Shaping a minibinder for a Streptomyces DUF4232 protein

A site made mostly of loops poses an awkward chemical problem. Exposed backbone groups and charged side chains lie among nonpolar ones, and a binder must cover the nonpolar surface without leaving buried polar groups unpaired. The target here, a DUF4232 domain-containing protein from Streptomyces, presented such a site to a minibinder of 78 residues. All structures and binding effects described below were predicted by computation, not measured in a laboratory.

Target sequence: MTARRSRHRSAACAALALGLAGSLALTGCNSHSSKKSKKSSSKSFSSSSKTSKISKSSKNKKRKVIGGGAAAAGAGAASRRVPDCYPSTYKVTFSQQTGPKSHVAVKFKNSTSRDCKLYNAPLLRFNNAKDPLPLLQGTPGHLDGTRITVPAHGYAYAVIPTNTAAAKGTAQKSVAIDFMGISASSATHGPATVNFAEKRLHISVGKSKVTNWSSSIHGAQLAGGVGK

Starting binder sequence: MGPPTIPERAILSQLKEWLKHPSRRVKDGARNLDGFPAAGLERMLAALEAAGDDSPKTREFKAAIRRRLPRARRREAR

This is the structural model for those sequences.
Amino acid sequence: MTARRSRHRSAACAALALGLAGSLALTGCNSHSSKKSKKSSSKSFSSSSKTSKISKSSKNKKRKVIGGGAAAAGAGAASRRVPDCYPSTYKVTFSQQTGPKSHVAVKFKNSTSRDCKLYNAPLLRFNNAKDPLPLLQGTPGHLDGTRITVPAHGYAYAVIPTNTAAAKGTAQKSVAIDFMGISASSATHGPATVNFAEKRLHISVGKSKVTNWSSSIHGAQLAGGVGK
Amino acid sequence: MGPPTIPERAILSQLKEWLKHPSRRVKDGARNLDGFPAAGLERMLAALEAAGDDSPKTREFKAAIRRRLPRARRREAR
């Protein structure tokens, strides 16, 4: 028996990632006031999502939610398996945010009619760099990484802090953008390359790191320690 | 074997930066490699060898990759 206890699993990852960046940055930020969006409602159903009993109505409906009423209507296929998001030069935009908590905001728009998944962080190679910008929150492997679903026509955000002298850097000419798959060794999607001069953008980045994807700019700013 | 994939290079870059702090141990950072496919581990190891950095932490990191290879190969042989 080689019970190989794969428990080795992820446990370790969870322990470490937190202590690092979060401690010092998060405390300062904040509320972007973005609306008071109060998404509390969304989180309110987290527990109900374990929805065991829906099994007879919703689970089936879920699979065919699109299909229940949909009776297997074509719409059902999308909800069974959410595809990965893909970058493109028009779906990913960059904006330089100035001020004492300066940063670059990276915004993905899912311009399609289907939900898609993003994993971990965008992989960004400025000016034909061989290596992507380092990841602030890490990529703890496929078990504990960030995974978000971007709704059809929805958005996701990442942040590159530029609020220290080393991170401020100089103007960049271009960036190649790749999206990760479910694990670091999965195929990536991309690259999509953005030329900043052609977009009339001034994007300055130095020795910095990029946050994981977030469903809100506020979440990404907090993760980057640059929340208002 | 080919070069590391883009995510593999991001992990290598992040771990190298993380390890610059004297109190950080390679074994703690190497946990990001748990569950990696053998091919990815081999690509990262070859890249570290080609870079020629003989520092103690780099040698230890290569050793951490080597220790994971047999387990990854057995997992994939199933």

In the starting design, binder residues I6, P7, R9 and A10 of helix 1 met the target around L123, D131 and P132, while the binder's F36 and P37 lay against target A184 and S185. Each variant carried one mutation in the current lead, the best design up to that point, and was compared with it.

The first variant carried E8→N in helix 1, where the glutamate only grazed target A184 and S185. Per the model, the mutation probably lowered affinity for the target. No reliable bound arrangement emerged, and the glutamate's faint contacts did not explain why. Asparagine is a poorer helix former, so the cost may have arisen within the binder.

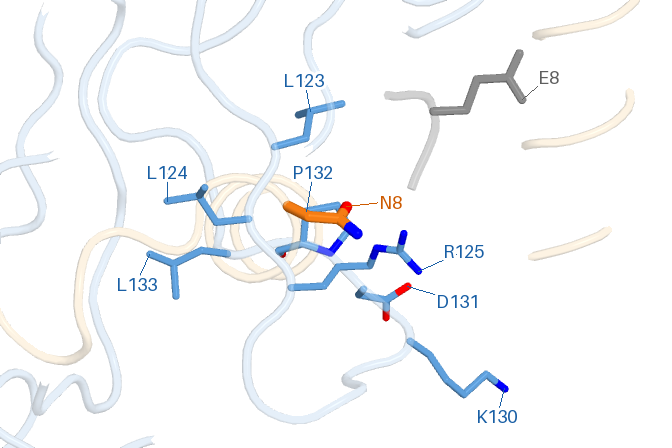
E8→N laid onto the lead's pose, with the old side chain in gray, the new one in orange, and target residues including L123, R125 and D131 in blue. Each close-up shows one of several predicted models, with close polar atoms joined by dashes; the discussion ignores those that don't recur across predictions.

A10→K altered a helix 1 alanine that rested against target P132 and L135. When it came to this mutation, predicted binding got worse, and the binder could not be placed with confidence. A charged side chain was probably a poor match for these nonpolar neighbors.

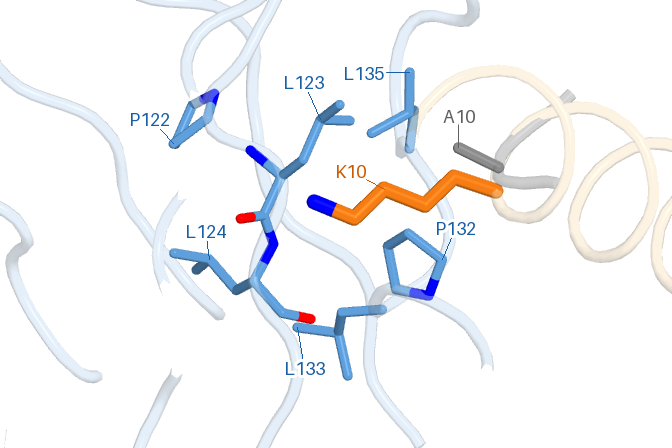
A10→K laid onto the lead's pose, near target L123, P132 and L135.

In helix 2, N32→V replaced an asparagine that lightly brushed target T139, P140 and G141. For this variant, modelled binding improved. Valine settled against target P140, G141 and L143, and the binder shifted, bringing its W18 onto target T139 while its P7 left M180 and A184. A compact hydrocarbon probably suited the proline and leucine of this loop better than an amide did. The variant became the current lead.

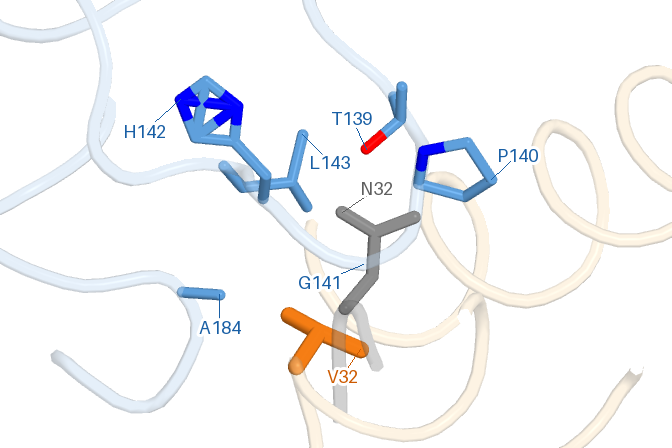
N32→V beside target P140, G141 and L143.

S13→T added a methyl group to a helix 1 serine that scarcely reached target D131 and P132. Per the model, it probably boosted affinity by a large margin. Threonine made contact with target P134, and in the adjusted pose binder A10 met target L123 and the backbone of binder G35 formed a hydrogen bond to target S185. The branched side chain probably fitted the proline ring more closely. T13 was carried forward with V32.

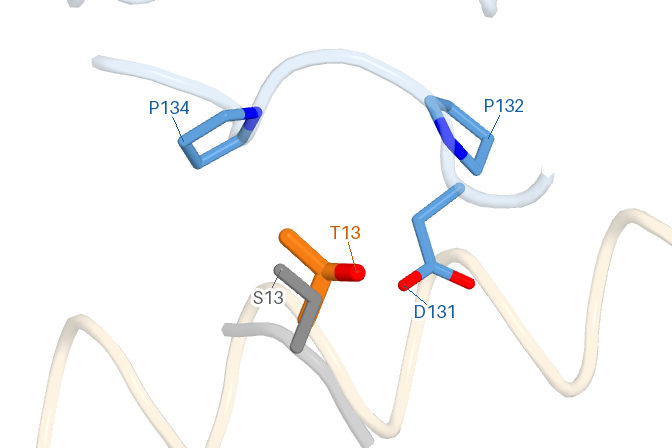
S13→T with target D131, P132 and P134.

R31→H changed a helix 2 arginine that lay against target G141. Here, predicted binding got much worse, and no dependable complex was obtained. Histidine is shorter and usually uncharged, so the loss of reach or of charge may have mattered, although the glycine contact alone did not explain so large an effect.

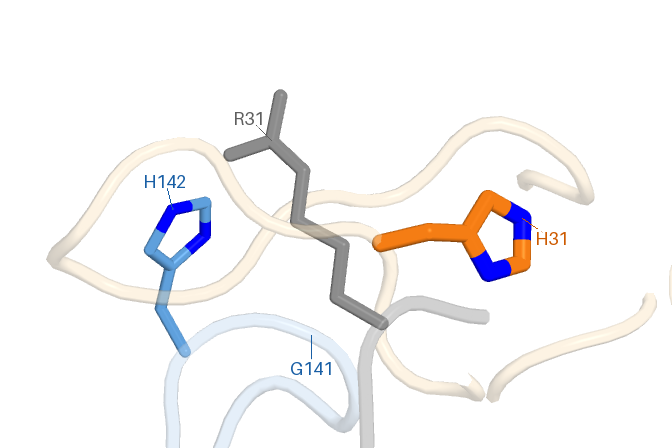
R31→H laid onto the lead's pose, beside target G141 and H142.

F36→Y added a hydroxyl to a binder loop residue whose ring covered target A184 and S185. For this variant, computed binding deteriorated sharply. Tyrosine kept those contacts, but the binder moved, separating its A10 from target L123 and breaking the hydrogen bond from its G35 to target S185. The extra length or polarity may have been hard to accommodate without disturbing the rest of the interface.

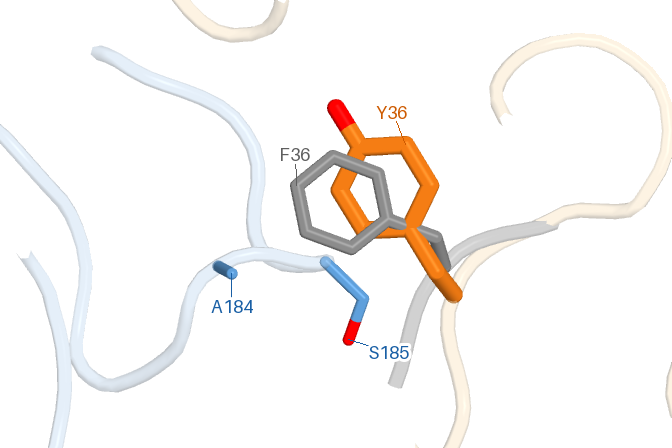
F36→Y at target A184 and S185, with the old binder laid onto the new pose.

W18→Y exchanged one aromatic residue for another in helix 1, where tryptophan touched target T139 and P140. Per the model, the exchange probably lowered affinity. The pose shifted, and tyrosine reached T139 but not P140. The broader indole ring was probably better able to span this stretch of loop.

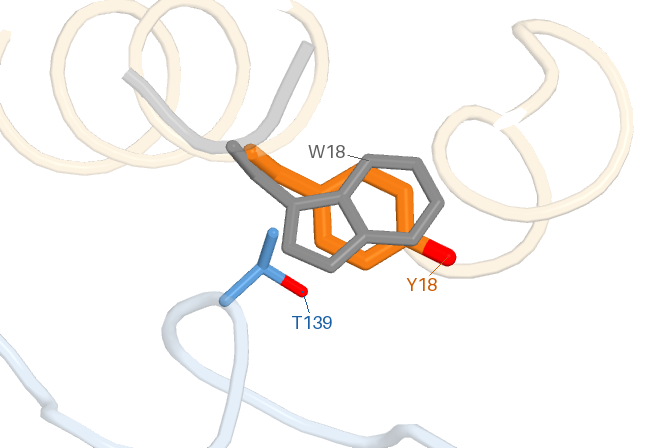
W18→Y at target T139, with the old binder laid onto the new pose.

R24→F replaced an arginine in a binder loop that had no lasting contact with the target. When it came to this mutation, predicted binding got much better. Phenylalanine lay against target P140, probably benefiting from the favorable pairing of aromatic rings with proline. As the binder resettled, its Q14 and V32 left P140, and Q14 met target L143. Binder W18 gained a hydrogen bond to the backbone of target G138, and another joined the backbones of binder D28 and target G141. F24 joined T13 and V32 in the current lead.

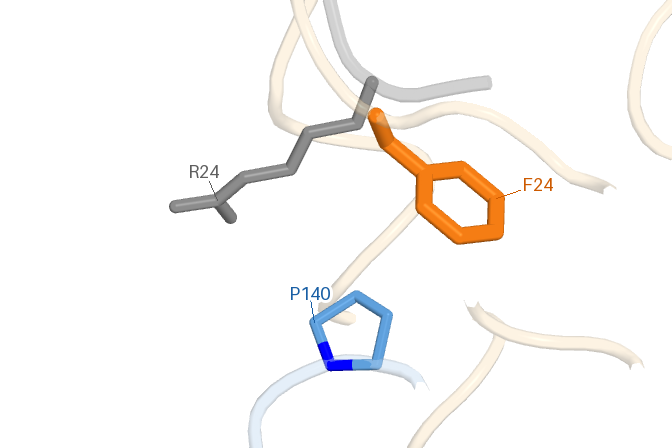
R24→F beside target P140.

F36→L put an aliphatic side chain in place of the ring that rested on target A184 and S185. For this variant, modelled binding persisted essentially unchanged. Leucine touched only S185, and the hydrogen bond from binder G35 was lost. An aromatic ring therefore seemed dispensable, and loss of that same bond was unlikely to be the whole explanation for the tyrosine result. The current lead kept F36.

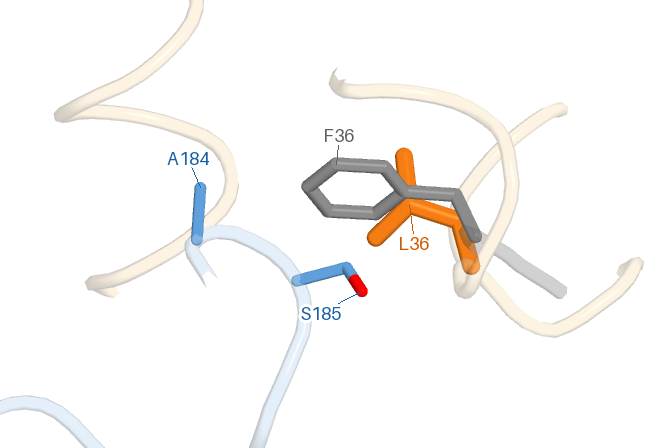
F36→L with target A184 and S185.

P7→S removed a helix 1 proline that contacted target T188. Per the model, it probably did not alter affinity appreciably. Serine only skimmed target A184, S186 and T188, and binder G35 again lost its hydrogen bond. New contacts may have compensated, since binder I6 reached target P132 and T188 and binder V32 reached target G141. The mutation was not retained.

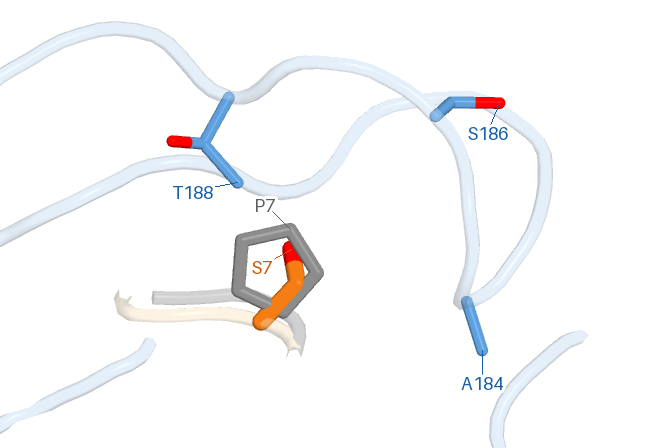
P7→S near target A184, S186 and T188, with the old binder laid onto the new pose.

R31→L placed a nonpolar residue where arginine, in the current lead, made only glancing contact with target G141. With this mutation, predicted binding got much worse, leaving no well-defined bound pose. Leucine forms helices readily, so poor helix propensity was an unlikely cause. Together with the histidine result, this suggested a role for arginine's charge or length that the contacts did not reveal.

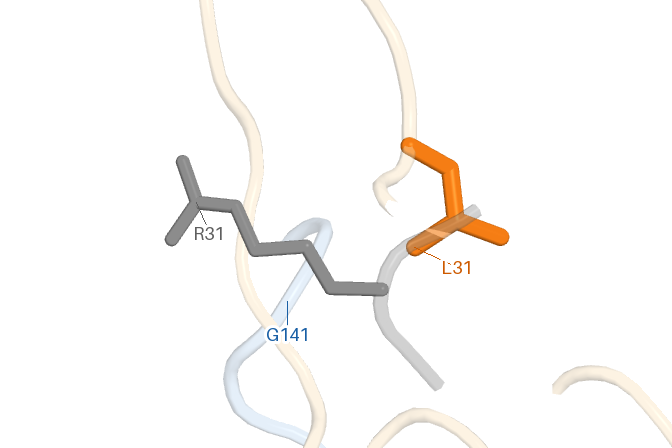
R31→L laid onto the lead's pose, beside target G141.

I6→P changed a helix 1 isoleucine that lay across the target's strand residues L123, R125 and D178. For this variant, computed binding deteriorated greatly. Proline retained only D178. The binder shifted, its R9 lost contact with target K130, and its Q14 and W18 lost their hydrogen bonds to target G138. A second rigid proline directly before binder P7 may have distorted the start of the helix.

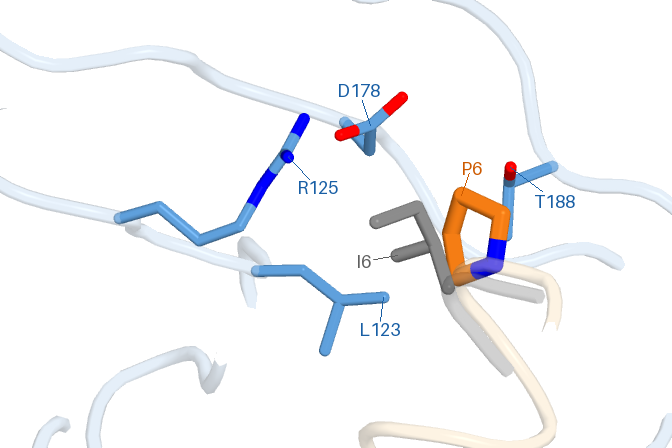
I6→P with target L123, R125, D178 and T188.

T13→V swapped a hydroxyl for a methyl group on the threonine that touched target P134. Per the model, affinity probably stayed about the same. Valine kept P134 and added target D131, while a shift in pose brought binder I11, Q14 and W18 against target L143, P134 and G138, respectively. Because valine and threonine have nearly the same shape, the earlier gain over serine probably reflected branching, with little need for the hydroxyl. T13 stayed in the current lead.

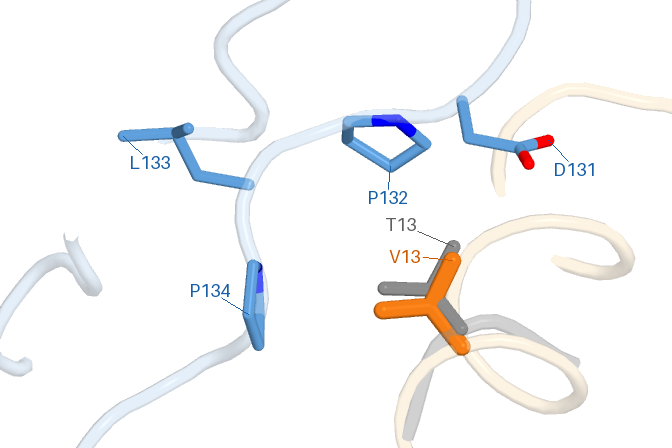
T13→V beside target D131, P132, L133 and P134.

A10→S added a hydroxyl to the alanine that now sat against target L123. When it came to this mutation, predicted binding got much worse, and the binder found no convincing position. Serine is small, so bulk alone could not account for both this result and the lysine one. More likely, a polar group was unwelcome on this nonpolar patch, and serine may also have weakened the helix.

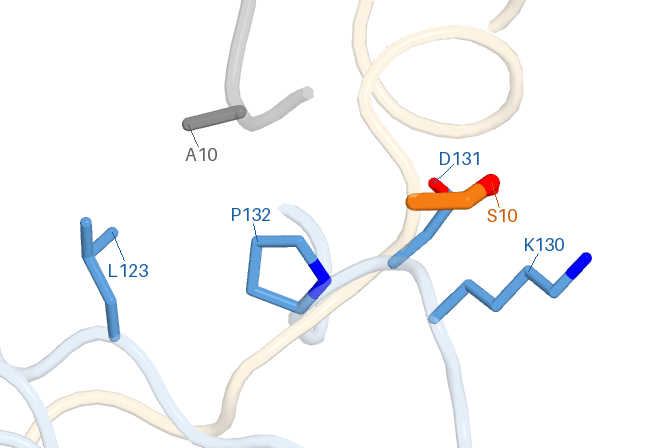
A10→S laid onto the lead's pose, near target L123, D131 and P132.

G35→L introduced a side chain at the end of helix 2, where the glycine backbone formed a hydrogen bond with target S185. For this variant, modelled binding deteriorated severely, and no trustworthy pose remained. Other variants had lost that bond at little cost, so leucine more probably crowded the target or disfavored a backbone conformation that glycine adopts easily.

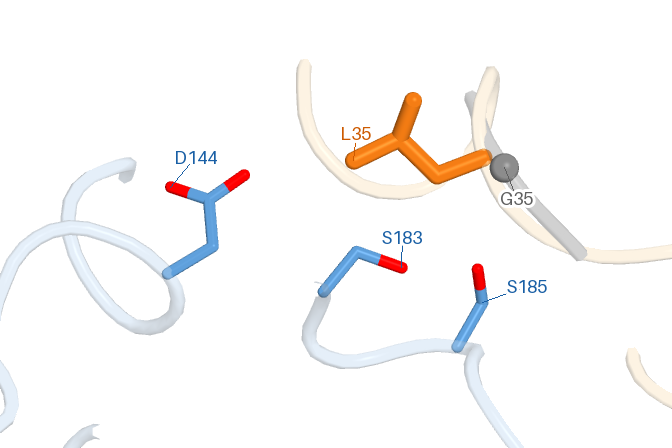
G35→L laid onto the lead's pose, near target D144, S183 and S185.

I6→T substituted a smaller, more polar residue for the isoleucine on target L123, R125 and D178. Per the model, it probably made little difference to affinity. Threonine touched target D178 and T188. Binder Q14 left target L143, and the hydrogen bonds to target G138 disappeared, but binder W18 gained target G141 and H142, and binder H21 gained target P140. Proline had given up many of the same contacts, which pointed to its backbone constraints as the likelier source of its penalty. The current lead kept I6.

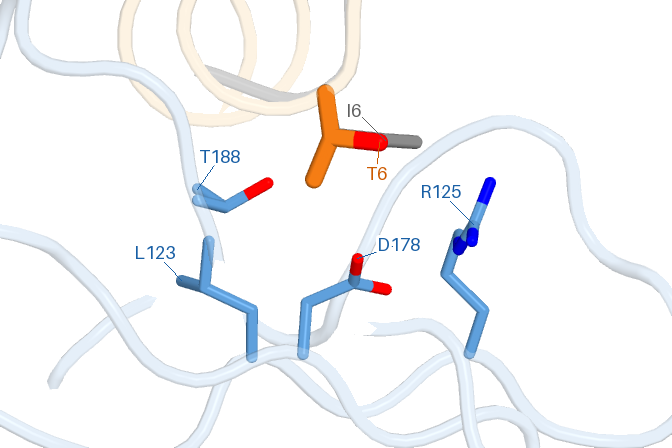
I6→T with target L123, R125, D178 and T188.

G35→W placed an indole ring on the residue whose backbone bonded to target S185. In this case, predicted binding got much worse, and the complex could not be modelled reliably. Aliphatic and aromatic replacements had thus fared alike, consistent with a shortage of space or a need for glycine's backbone freedom.

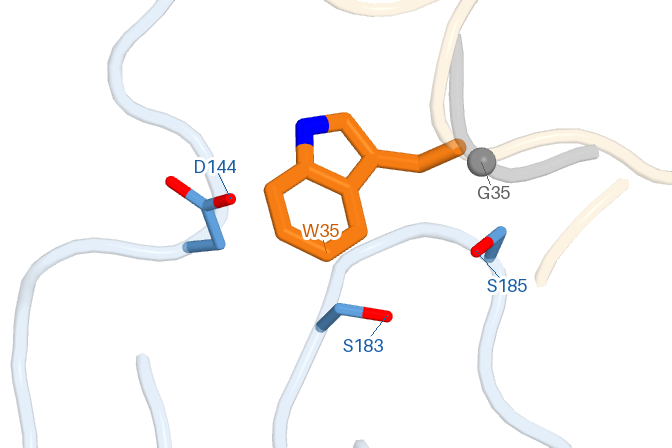
G35→W laid onto the lead's pose, near target D144, S183 and S185.

The best design overall combined S13→T, R24→F and N32→V. It was predicted to bind far better than the starting design, and its interface was modelled with confidence.

Final binder sequence: MGPPTIPERAILTQLKEWLKHPSFRVKDGARVLDGFPAAGLERMLAALEAAGDDSPKTREFKAAIRRRLPRARRREAR

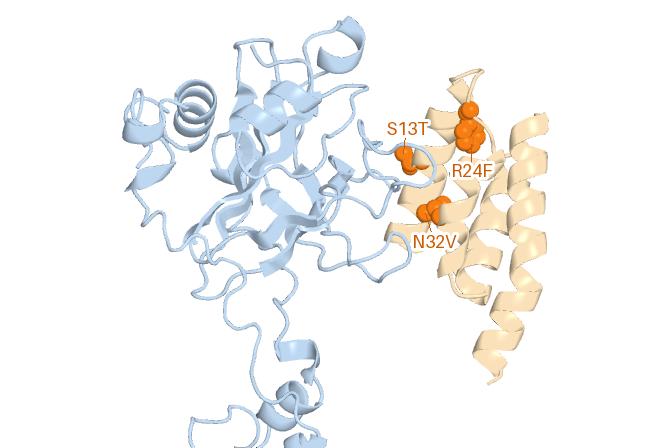
The whole final complex, with the target in pale blue, the binder in pale orange, and the side chains that differ from the start as orange spheres.

Taken together, the predictions favored a binder that covered the target loop from G138 to L143 with nonpolar side chains: phenylalanine at binder position 24 against P140, valine at 32 against L143, and tryptophan at 18 spanning the loop. Binder Q14, W18 and D28 supplied hydrogen bonds to that loop's backbone. Along helix 1, the predictions favored alanine at 10 against target L123 and a small branched residue, threonine or valine, at 13 against target P134. Salt bridges joined binder R9 to target D131 and binder E17 to target K209, although no variant tested them.

The predictions also favored keeping binder E8, R31 and G35, whose importance exceeded what their contacts suggested. They tolerated threonine at 6, serine at 7 and leucine at 36. The substitutions to avoid were polar or charged residues at 10, proline at 6, tyrosine at 18 or 36, and bulky side chains at 35.